# Antibody Fv mutations at the surface of a Bacillota methyltransferase

The binder covers a largely helical surface of a Bacillota methyltransferase, together with neighbouring loops and a short stretch of strand. All structures and binding effects here are computed, not measured.

Target sequence: MSNYVYILKCGDGSLYTGYTTDLKKRLKAHNDGIASKYTASHLPVKMVFSEECIDKSDALKKEYFIKTLTRENKIKLIQNKLSLQNLYDKYLLKNNEKRK

Starting Fv: VH: QVQLVQSGAEVKKPGASVKVSCKASGYTFTYYYIHWVRQAPGQGLEWMGRINLKSNLIKYAPRLQDRVTMTRDTSTSTVYMELSSLRSEDTAVYYCARQDGGPLGYWGQGTTVTVSS VL: DVVMTQSPLSLPVTLGQPASISCKSSQSLLFDDGDSFLNWFQQRPGQSPRRLIYWVSTRASGVPDRFSGSGSGTDFTLKISRVEAEDVGVYYCMQLLEFPYTFGQGTRLEIK

Modelled complex:
């Protein structure tokens, strides 16, 4: 089963971060107005970033991490100028989490 | 113990291709990115690209992206870097390195590629 | 591309004396958390590069505490408090924030 973190660009130019196991189905649900109150009031939405994560826990933690970024750095992530994994790895080290 | 063991030295003619291997051991192969970095004789380090071994997504340095291909074989825990249309300036030592929370913490021994006219 | 500029490129040092290597980036490496994505590597003669310091100031496992890193944004420094014979080699800074990742030109440290 695949687990994804993603960013949508909304109709007003705002950015929405989410988690899903199916990018296509989730994007359709957002544009159908049934996925989130926020995106339903800011349609249409376009998927501008996605990344497959190791598992659900990884995807949810990365979703939270992306929400802490400035708009400027979210845009650099979308432009493929930054590596989500690099940013997240540093974040984990600062919080003393162990990795194998 | 984490180890990255690279294939042996290569001598090639201009216009040929070279494929360098990097065999990983001592850890779960798909959990970490592998980078490739090269060093021409007497010169500094040049980043060539990296591969996400779980997703098979690759980021190439723009200067090389038309000639470099990175692949993996998960059954042998081996990463490959292939450079085509070789030129004399591609003469270098080629390194693989593993990215973890502290970036590029483990390096292969290097593979010398000599391109002679 | 982010250009990394090291100085000096050649650094002869008397054994037991301090050494200092500067690294400057053409763009800020500062991130939202207040830290910078700057790393240091050491390459001894005939060897592969070795991770020395990552995220500006964090010493890698097995690296002596005479090595320290500092700086933020665009200006970074690697210091060796007392140079030993084993410290001979080339030192590289590397930015790992924006693609493509880039290294400085290297600073050759020698005992004079």
């Amino acid at each position: 089963m695949s687990n994804y973190v993603y960013i949508l660009k909304c109709g007003d130019g705002s950015l929405y971060t989410g988690y899903t196991t199916d990018l296509k189905k989730r994007l359709k649900a957002h544009n159908d107005g049934i996925a989130s109150k926020y995106t339903a009031s800011h349609l249409p939405v376009k998927m501008v970033f996605s990344e497959e994560c190791i598992d659900k826990s990884d995807a949810l933690k990365k979703e939270y991490f992306i929400k802490t970024l400035t708009r400027e750095n979210k845009i650099k992530l979308i432009q493929n100028k930054l590596s989500l994994q690099n940013l997240y790895d540093k974040y984990l080290l600062k919080n003393n989490e162990k990795r194998k | 113990q984490v180890q990255l063991v690279q294939s042996g030295a290569e001598v090639k003619k201009p216009g040929a291709s070279v494929k360098v291997s990097c065999k990983a051991s001592g850890y779960t192969f798909t959990y970490y990115y592998i980078h490739w970095v090269r060093q021409a004789p007497g010169q500094g380090l040049e980043w060539m690209g990296r591969i996400n071994l779980k997703s098979n997504l690759i980021k190439y340095a723009p200067r090389l992206q038309d000639r470099v291909t990175m692949t993996r074989d998960t059954s042998t825990s081996t990463v490959y870097m292939e450079l085509s249309s070789l030129r004399s300036e591609d003469t270098a030592v080629y390194y693989c390195a593993r990215q973890d929370g502290g970036p590029l913490g483990y390096w292969g021994q290097g593979t010398t590629v000599t391109v002679s006219s | 591309d982010v250009v990394m500029t090291q100085s000096p490129l050649s650094l002869p040092v008397t054994l037991g004396q301090p050494a200092s290597i500067s690294c400057k980036s053409s763009q800020s490496l500062l991130f939202d958390d207040g830290d910078s994505f700057l790393n240091w590597f050491q390459q001894r003669p005939g060897q592969s590069p070795r991770r020395l310091i990552y995220w500006v100031s964090t010493r890698a496992s097995g690296v002596p505490d005479r090595f320290s890193g500092s700086g933020s944004g665009t200006d970074f420094t690697l210091k060796i408090s007392r140079v030993e014979a084993e410290d001979v080699g080339v030192y590289y800074c590397m930015q790992l924030l924006e693609f493509p990742y880039t290294f400085g030109q290297g600073t050759r440290l020698e005992i004079k």

H: and L: mark the binder's heavy and light chains, and unprefixed residues belong to the target. Numbering runs sequentially along each chain rather than following an antibody scheme. Each mutant is compared with the parent sequence, the best design up to that point.

## CDR-H3, CDR-L1 and CDR-L3

Combining isoleucine in place of H:Gln99, glutamine in place of L:Asp35 and asparagine in place of L:Tyr101 is predicted to be an affinity-reducing change. Neither parent nor mutant can be placed reliably on the target, so contacts cannot explain it.

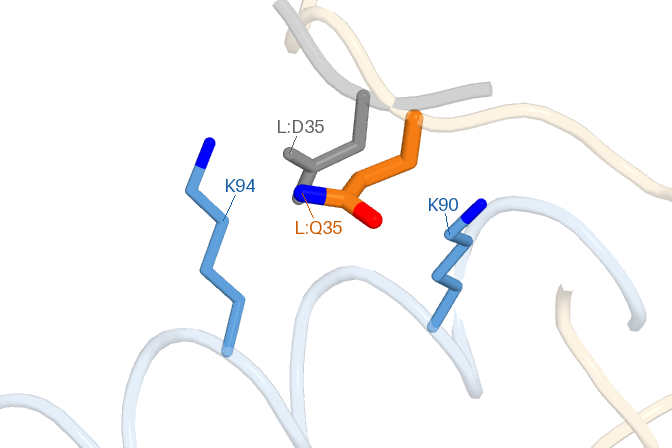
Glutamine in place of L:Asp35 near Lys90 and Lys94, with the old side chain gray, the new one orange and target residues blue. In every panel, a dashed line is a polar contact in that particular model; the text goes by what most predictions agree on, which may be fewer bonds.

Histidine in place of L:Leu96: predicted binding is down against the parent sequence. The complex remains uncertain with either residue, leaving the cause unknown.

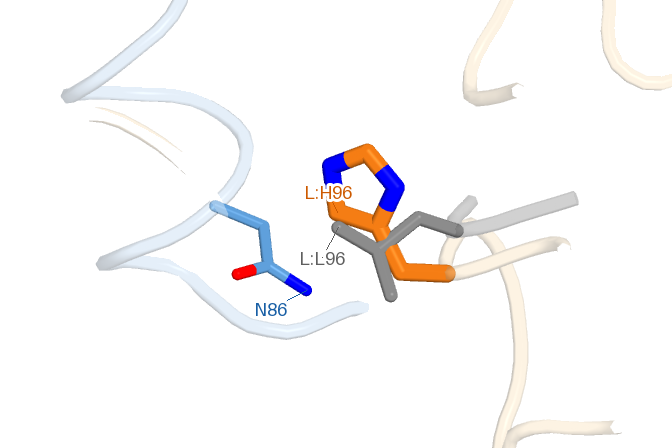
Histidine in place of L:Leu96, with target Asn86.

Swapping in histidine in place of H:Asp100 and glutamate in place of both L:Phe31 and L:Leu96 is expected to leave a weaker binder. There is again no dependable structure to interpret, and the starting Fv remains the parent.

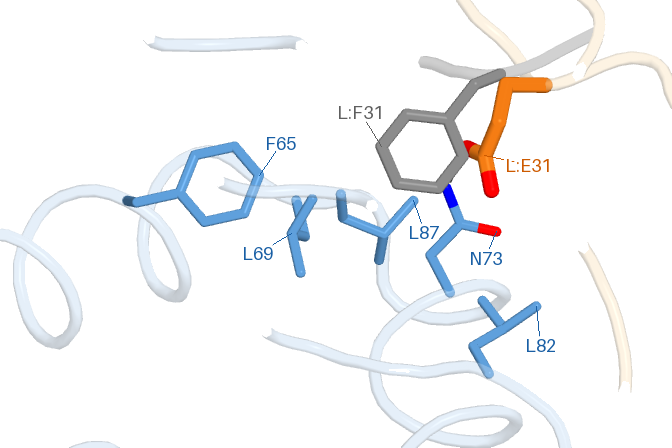
Glutamate in place of L:Phe31, with target Phe65, Leu69, Asn73, Leu82 and Leu87.

Asparagine in place of H:Gln99 is computed to be a strongly affinity-enhancing change, and it is carried forward. The Fv now takes a defined position, with H:Asn99 just brushing Gln85 and Asp89. Such light contact does not account for so large a gain; the amide, one methylene shorter, may instead help CDR-H3 adopt a shape that fits.

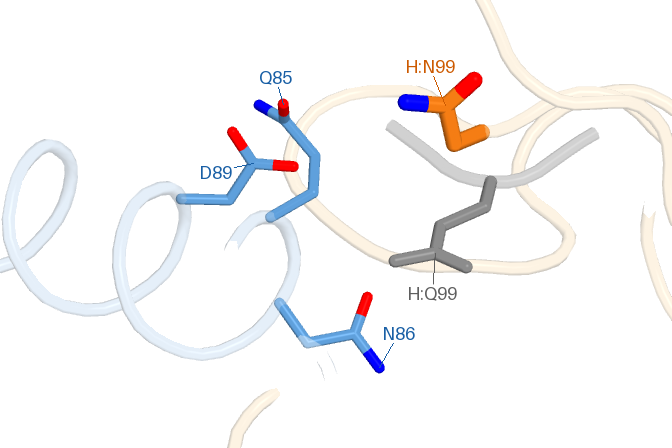
Asparagine in place of H:Gln99, with target Gln85, Asn86 and Asp89.

Serine in place of H:Gly102: modelled binding is about flat, and the parent sequence stays. Either residue only grazes Asp89. Elsewhere, H:Arg50 gains a hydrogen bond to Ser83 and L:Trp55 settles against Asn86, without evident net benefit.

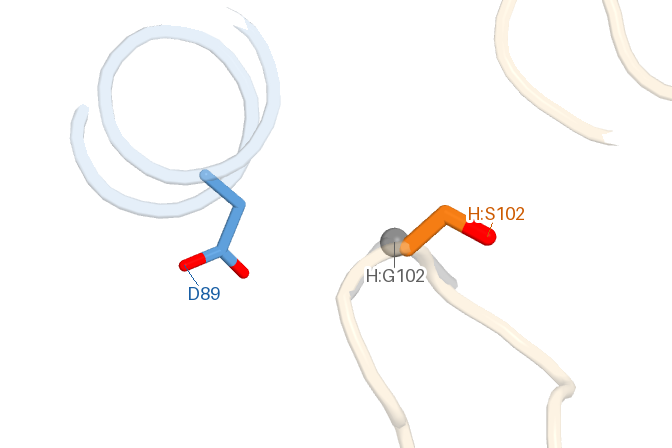
Serine in place of H:Gly102, with target Asp89.

## The loops around target Lys90 and Glu52

Introducing valine in place of H:Ser55, aspartate in place of L:Gly34 and tyrosine in place of L:Phe37 is expected to give a much weaker binder. In the parent, H:Ser55 skims Glu52, L:Gly34 has no consistent partner, and L:Phe37 rests against Leu87 and Lys90. The mutant has no reliable placement, and this combination cannot show which mutation is responsible.

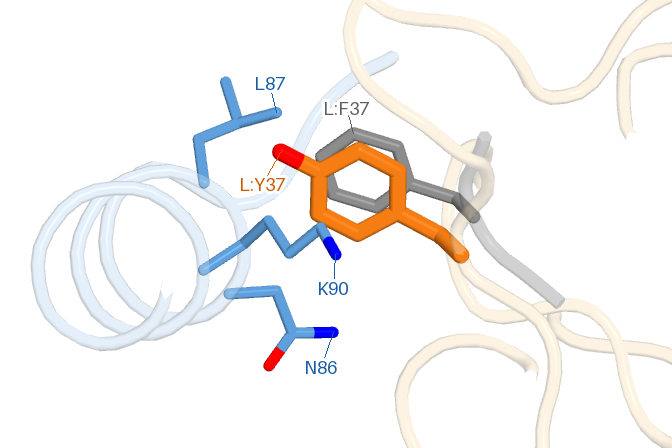
Tyrosine in place of L:Phe37 in the triple mutant, with target Asn86, Leu87 and Lys90.

On its own, tyrosine in place of L:Phe37 is predicted to be a strongly affinity-reducing change. Both rings lie against Leu87 and Lys90, so no lost contact explains the drop. The added hydroxyl may be costly to bury beside a leucine and the hydrocarbon stem of a lysine. This mutation could account for much of the preceding loss.

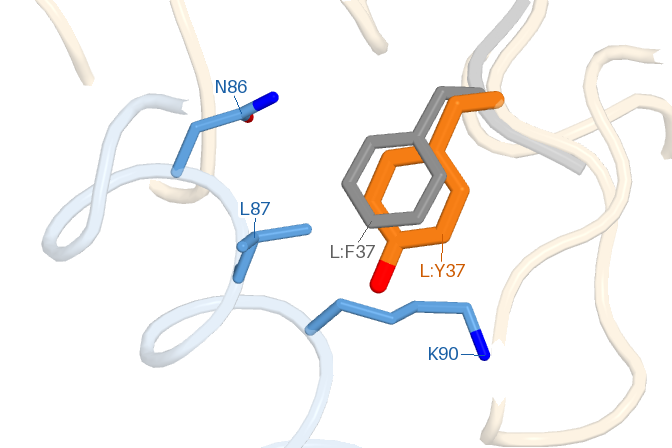
Tyrosine in place of L:Phe37 alone, with target Asn86, Leu87 and Lys90.

Glycine in place of H:Lys54, leucine in place of L:Asp33 and valine in place of L:Leu97: computed binding is far down against the parent sequence. Beforehand, H:Lys54 lies against Glu52, L:Asp33 forms a salt bridge with Lys90, and L:Leu97 meets Leu82. Afterwards, the binding geometry is uncertain. Removing a charge pair and shortening two contacting side chains could each contribute.

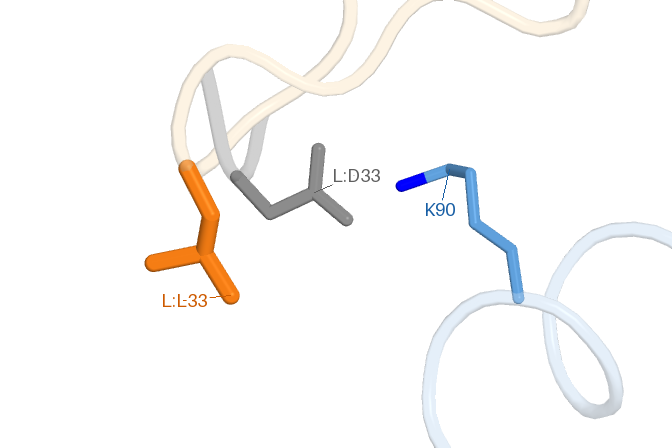
Leucine in place of L:Asp33, overlaid on the parent's pose, with target Lys90.

Swapping in glutamine in place of L:Trp55 is expected to leave a weaker binder. This CDR-L2 position sits against Lys90 and Leu93 before and after. A flexible, polar glutamine probably covers their nonpolar surfaces less well than a broad indole ring.

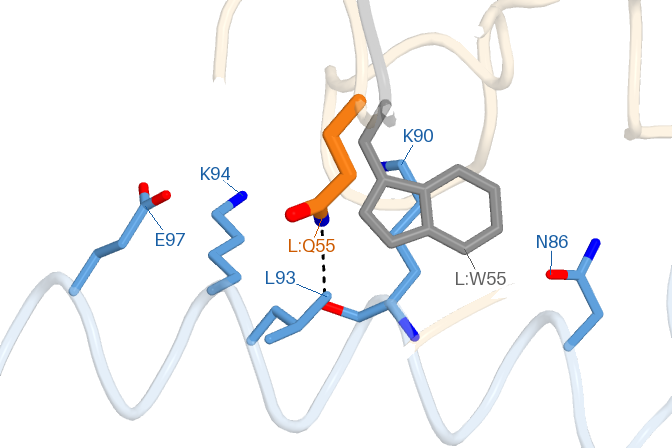
Glutamine in place of L:Trp55, with target Asn86, Lys90, Leu93, Lys94 and Glu97.

## The heavy chain along the target helix at Asp89

Combining phenylalanine in place of both H:Tyr31 and H:Gly101 with alanine in place of L:Phe37 is predicted to reduce affinity sharply. The parent has H:Tyr31 against Ile54, H:Gly101 just reaching Asp89, and L:Phe37 on Leu87 and Lys90; the mutant cannot be positioned with confidence. Losing the light-chain ring or crowding CDR-H3 is a plausible cause, but neither is isolated.

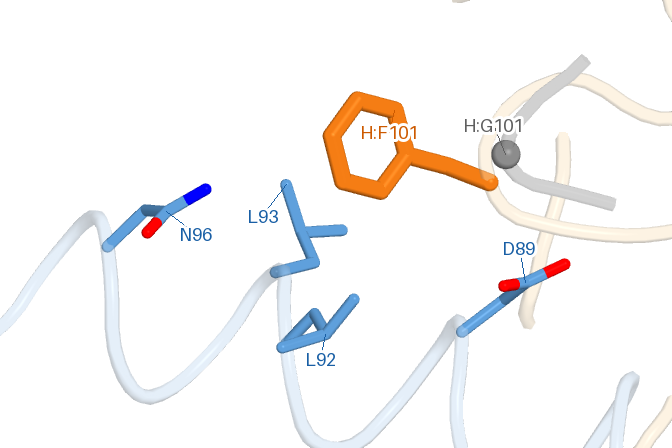
Phenylalanine in place of H:Gly101, with target Asp89, Leu92, Leu93 and Asn96.

Leucine in place of H:Asn52, glutamate in place of H:Asp100 and serine in place of H:Gly102: predicted binding is up, and all three join the parent sequence. Where H:Asn52 only grazes Glu52, H:Leu52 packs against Gln85. Neither H:Asp100 nor H:Glu100 holds a steady target contact, and H:Ser102 loses the glycine's faint touch on Asp89.

The neighbours shift too. H:Tyr33 moves its hydrogen bond from Glu51 to Asp89, H:Lys54 moves from Glu52 to Ile54, H:Arg50 gains a hydrogen bond to Ser83, and L:Tyr54 leaves Leu93. The heavy chain may sit better on the helix, although no single mutation can be credited.

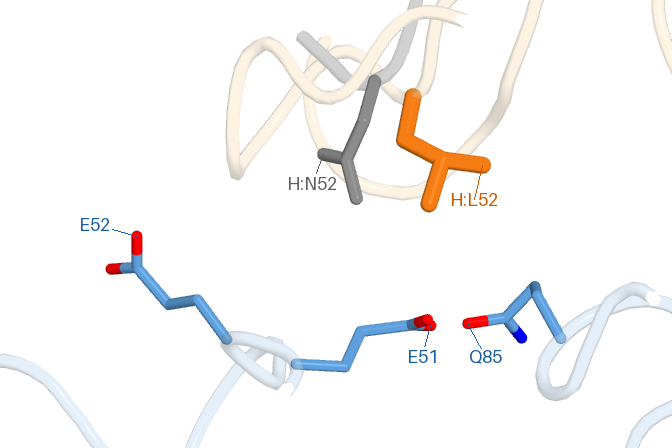
Leucine in place of H:Asn52, with target Glu51, Glu52 and Gln85.

With leucine in place of H:Gly101, the Fv is expected to bind more weakly than its new parent. Glycine lightly touches Asp89 and Leu93, whereas leucine presses against Leu93, and L:Trp55 loses contact with Lys94. The added bulk may disturb the neighbouring packing, or the loop may need glycine's flexibility.

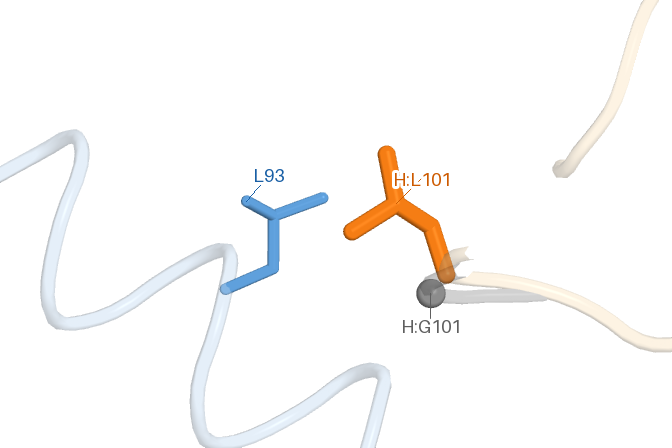
Leucine in place of H:Gly101, with target Leu93.

## CDR-L3 and CDR-H2 near target Ser83 and Glu51

Phenylalanine in place of L:Tyr101 is computed to be an affinity-reducing change. Both rings make only glancing contact with Ser83 and Asn86, while H:Lys59 stops packing against Asn80. The hydroxyl may help organize the surrounding loops, though the local contacts reveal no direct role for it.

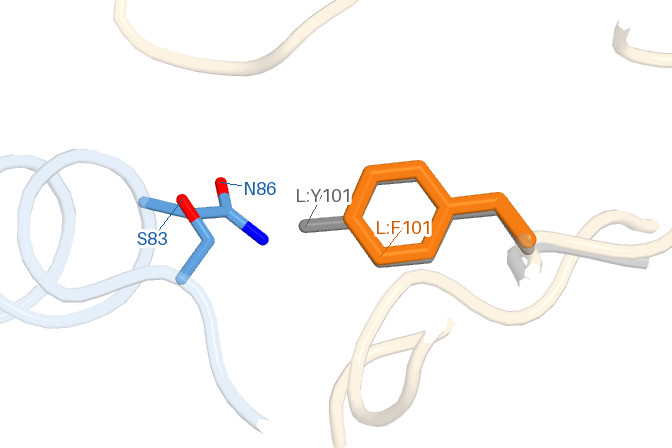
Phenylalanine in place of L:Tyr101 alone, with target Ser83 and Asn86.

Leucine in place of H:Gly101, threonine in place of L:Ser36 and phenylalanine in place of L:Tyr101: modelled binding is far down against the parent sequence. H:Leu101 only skims Asp89 and Leu93, as glycine does. L:Thr36 loses the serine's slight contact with Lys90, and L:Phe101 goes from the tyrosine's glancing contacts to resting on Ser83.

Elsewhere, the hydrogen bond from H:Tyr33 to Asp89 disappears, along with the packing of H:Leu52 on Gln85 and H:Lys59 on Asn80. Two of these mutations are unfavorable singly, so their costs may accumulate.

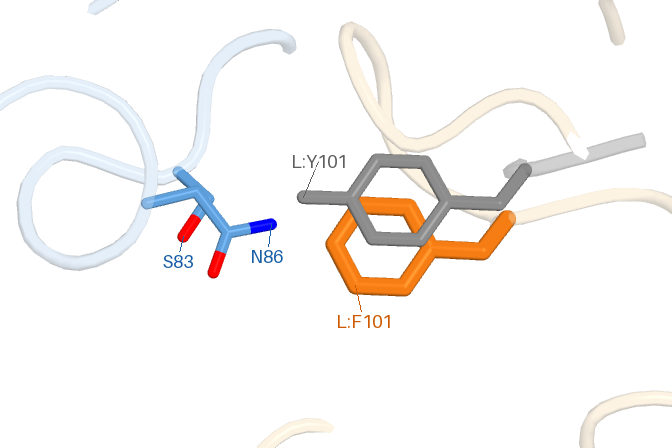
Phenylalanine in place of L:Tyr101 in the triple mutant, with target Ser83 and Asn86.

Swapping in valine in place of H:Ser55, aspartate in place of H:Leu57 and phenylalanine in place of L:Tyr101 is expected to leave a weaker binder. H:Val55 stays against Glu52, and L:Phe101 still brushes Ser83 and Asn86. Where H:Leu57 rests on Glu51, however, H:Asp57 brings two negative charges together.

L:Phe37 gains contact with Asn86, but H:Leu52 leaves Gln85, and the hydrogen bonds from H:Tyr33 to Asp89 and H:Lys59 to the Asn80 backbone are lost. Repulsion may contribute, although L:Phe101 already lowers predicted binding by itself.

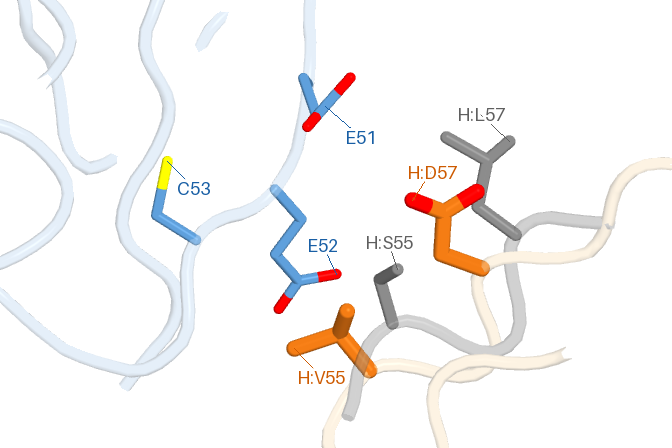
Valine in place of H:Ser55 and aspartate in place of H:Leu57, with target Glu51, Glu52 and Cys53.

Combining alanine in place of both H:Leu57 and L:Glu98 with valine in place of L:Tyr101 is predicted to be a strongly affinity-reducing change. In the parent, H:Leu57 covers Glu51, L:Glu98 forms a salt bridge with Lys76, and L:Tyr101 just reaches Ser83 and Asn86. The mutant has no well-defined placement. Lost charge pairing and reduced bulk are likely causes, but their shares are unknown.

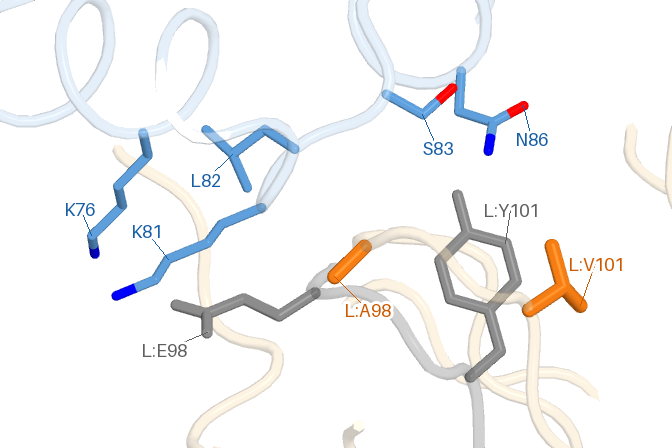
Alanine in place of L:Glu98 and valine in place of L:Tyr101, with target Lys76, Lys81, Leu82, Ser83 and Asn86.

## The whole interface

The best design carries leucine in place of H:Asn52, asparagine in place of H:Gln99, glutamate in place of H:Asp100 and serine in place of H:Gly102, with the light chain unchanged. Its predicted binding is far better than that of the starting Fv, and its interface is modelled with moderate confidence.

Final Fv: VH: QVQLVQSGAEVKKPGASVKVSCKASGYTFTYYYIHWVRQAPGQGLEWMGRILLKSNLIKYAPRLQDRVTMTRDTSTSTVYMELSSLRSEDTAVYYCARNEGSPLGYWGQGTTVTVSS VL: DVVMTQSPLSLPVTLGQPASISCKSSQSLLFDDGDSFLNWFQQRPGQSPRRLIYWVSTRASGVPDRFSGSGSGTDFTLKISRVEAEDVGVYYCMQLLEFPYTFGQGTRLEIK

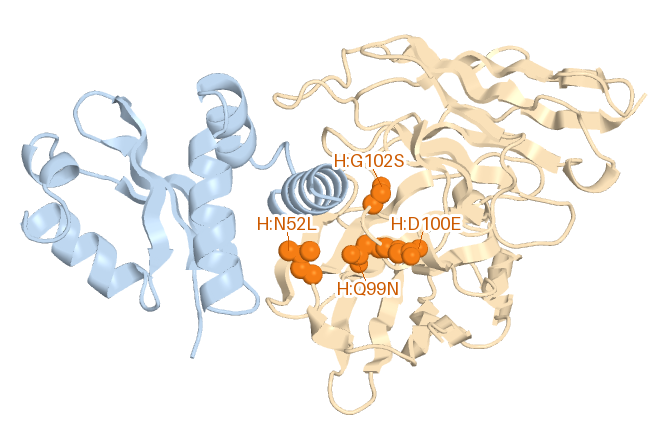
The final complex, with the target pale blue, the binder pale orange and side chains that differ from the start as orange spheres.

On the light chain, the predictions favor aromatic packing bordered by acidic side chains. Single mutants support keeping L:Phe37 against Leu87 and Lys90, L:Trp55 across Lys90, Leu93 and Lys94, and L:Tyr101 near Ser83. The modelled contacts also suggest keeping L:Asp33 and L:Asp35 paired with Lys90, L:Glu98 with Lys76, and L:Asp32 hydrogen-bonded to Thr70 and Asn73. Nonpolar L:Phe31, L:Leu97 and L:Phe99 together cover Leu69, Leu82 and Leu87.

On the heavy chain, the predictions favor the short amide of H:Asn99 and, as a set, H:Leu52, H:Glu100 and H:Ser102. The hydrogen-bond donors H:Tyr33, H:Arg50 and H:Lys59 reach Asp89, Ser83 and the Asn80 backbone, respectively.

The predictions argue against adding a hydroxyl to L:Phe37, removing one from L:Tyr101, trading L:Trp55 for a smaller polar residue, or adding bulk at H:Gly101. Less certainly, they also disfavor an acidic side chain beside target Glu51 and the loss of either salt-bridging L:Asp33 or L:Glu98.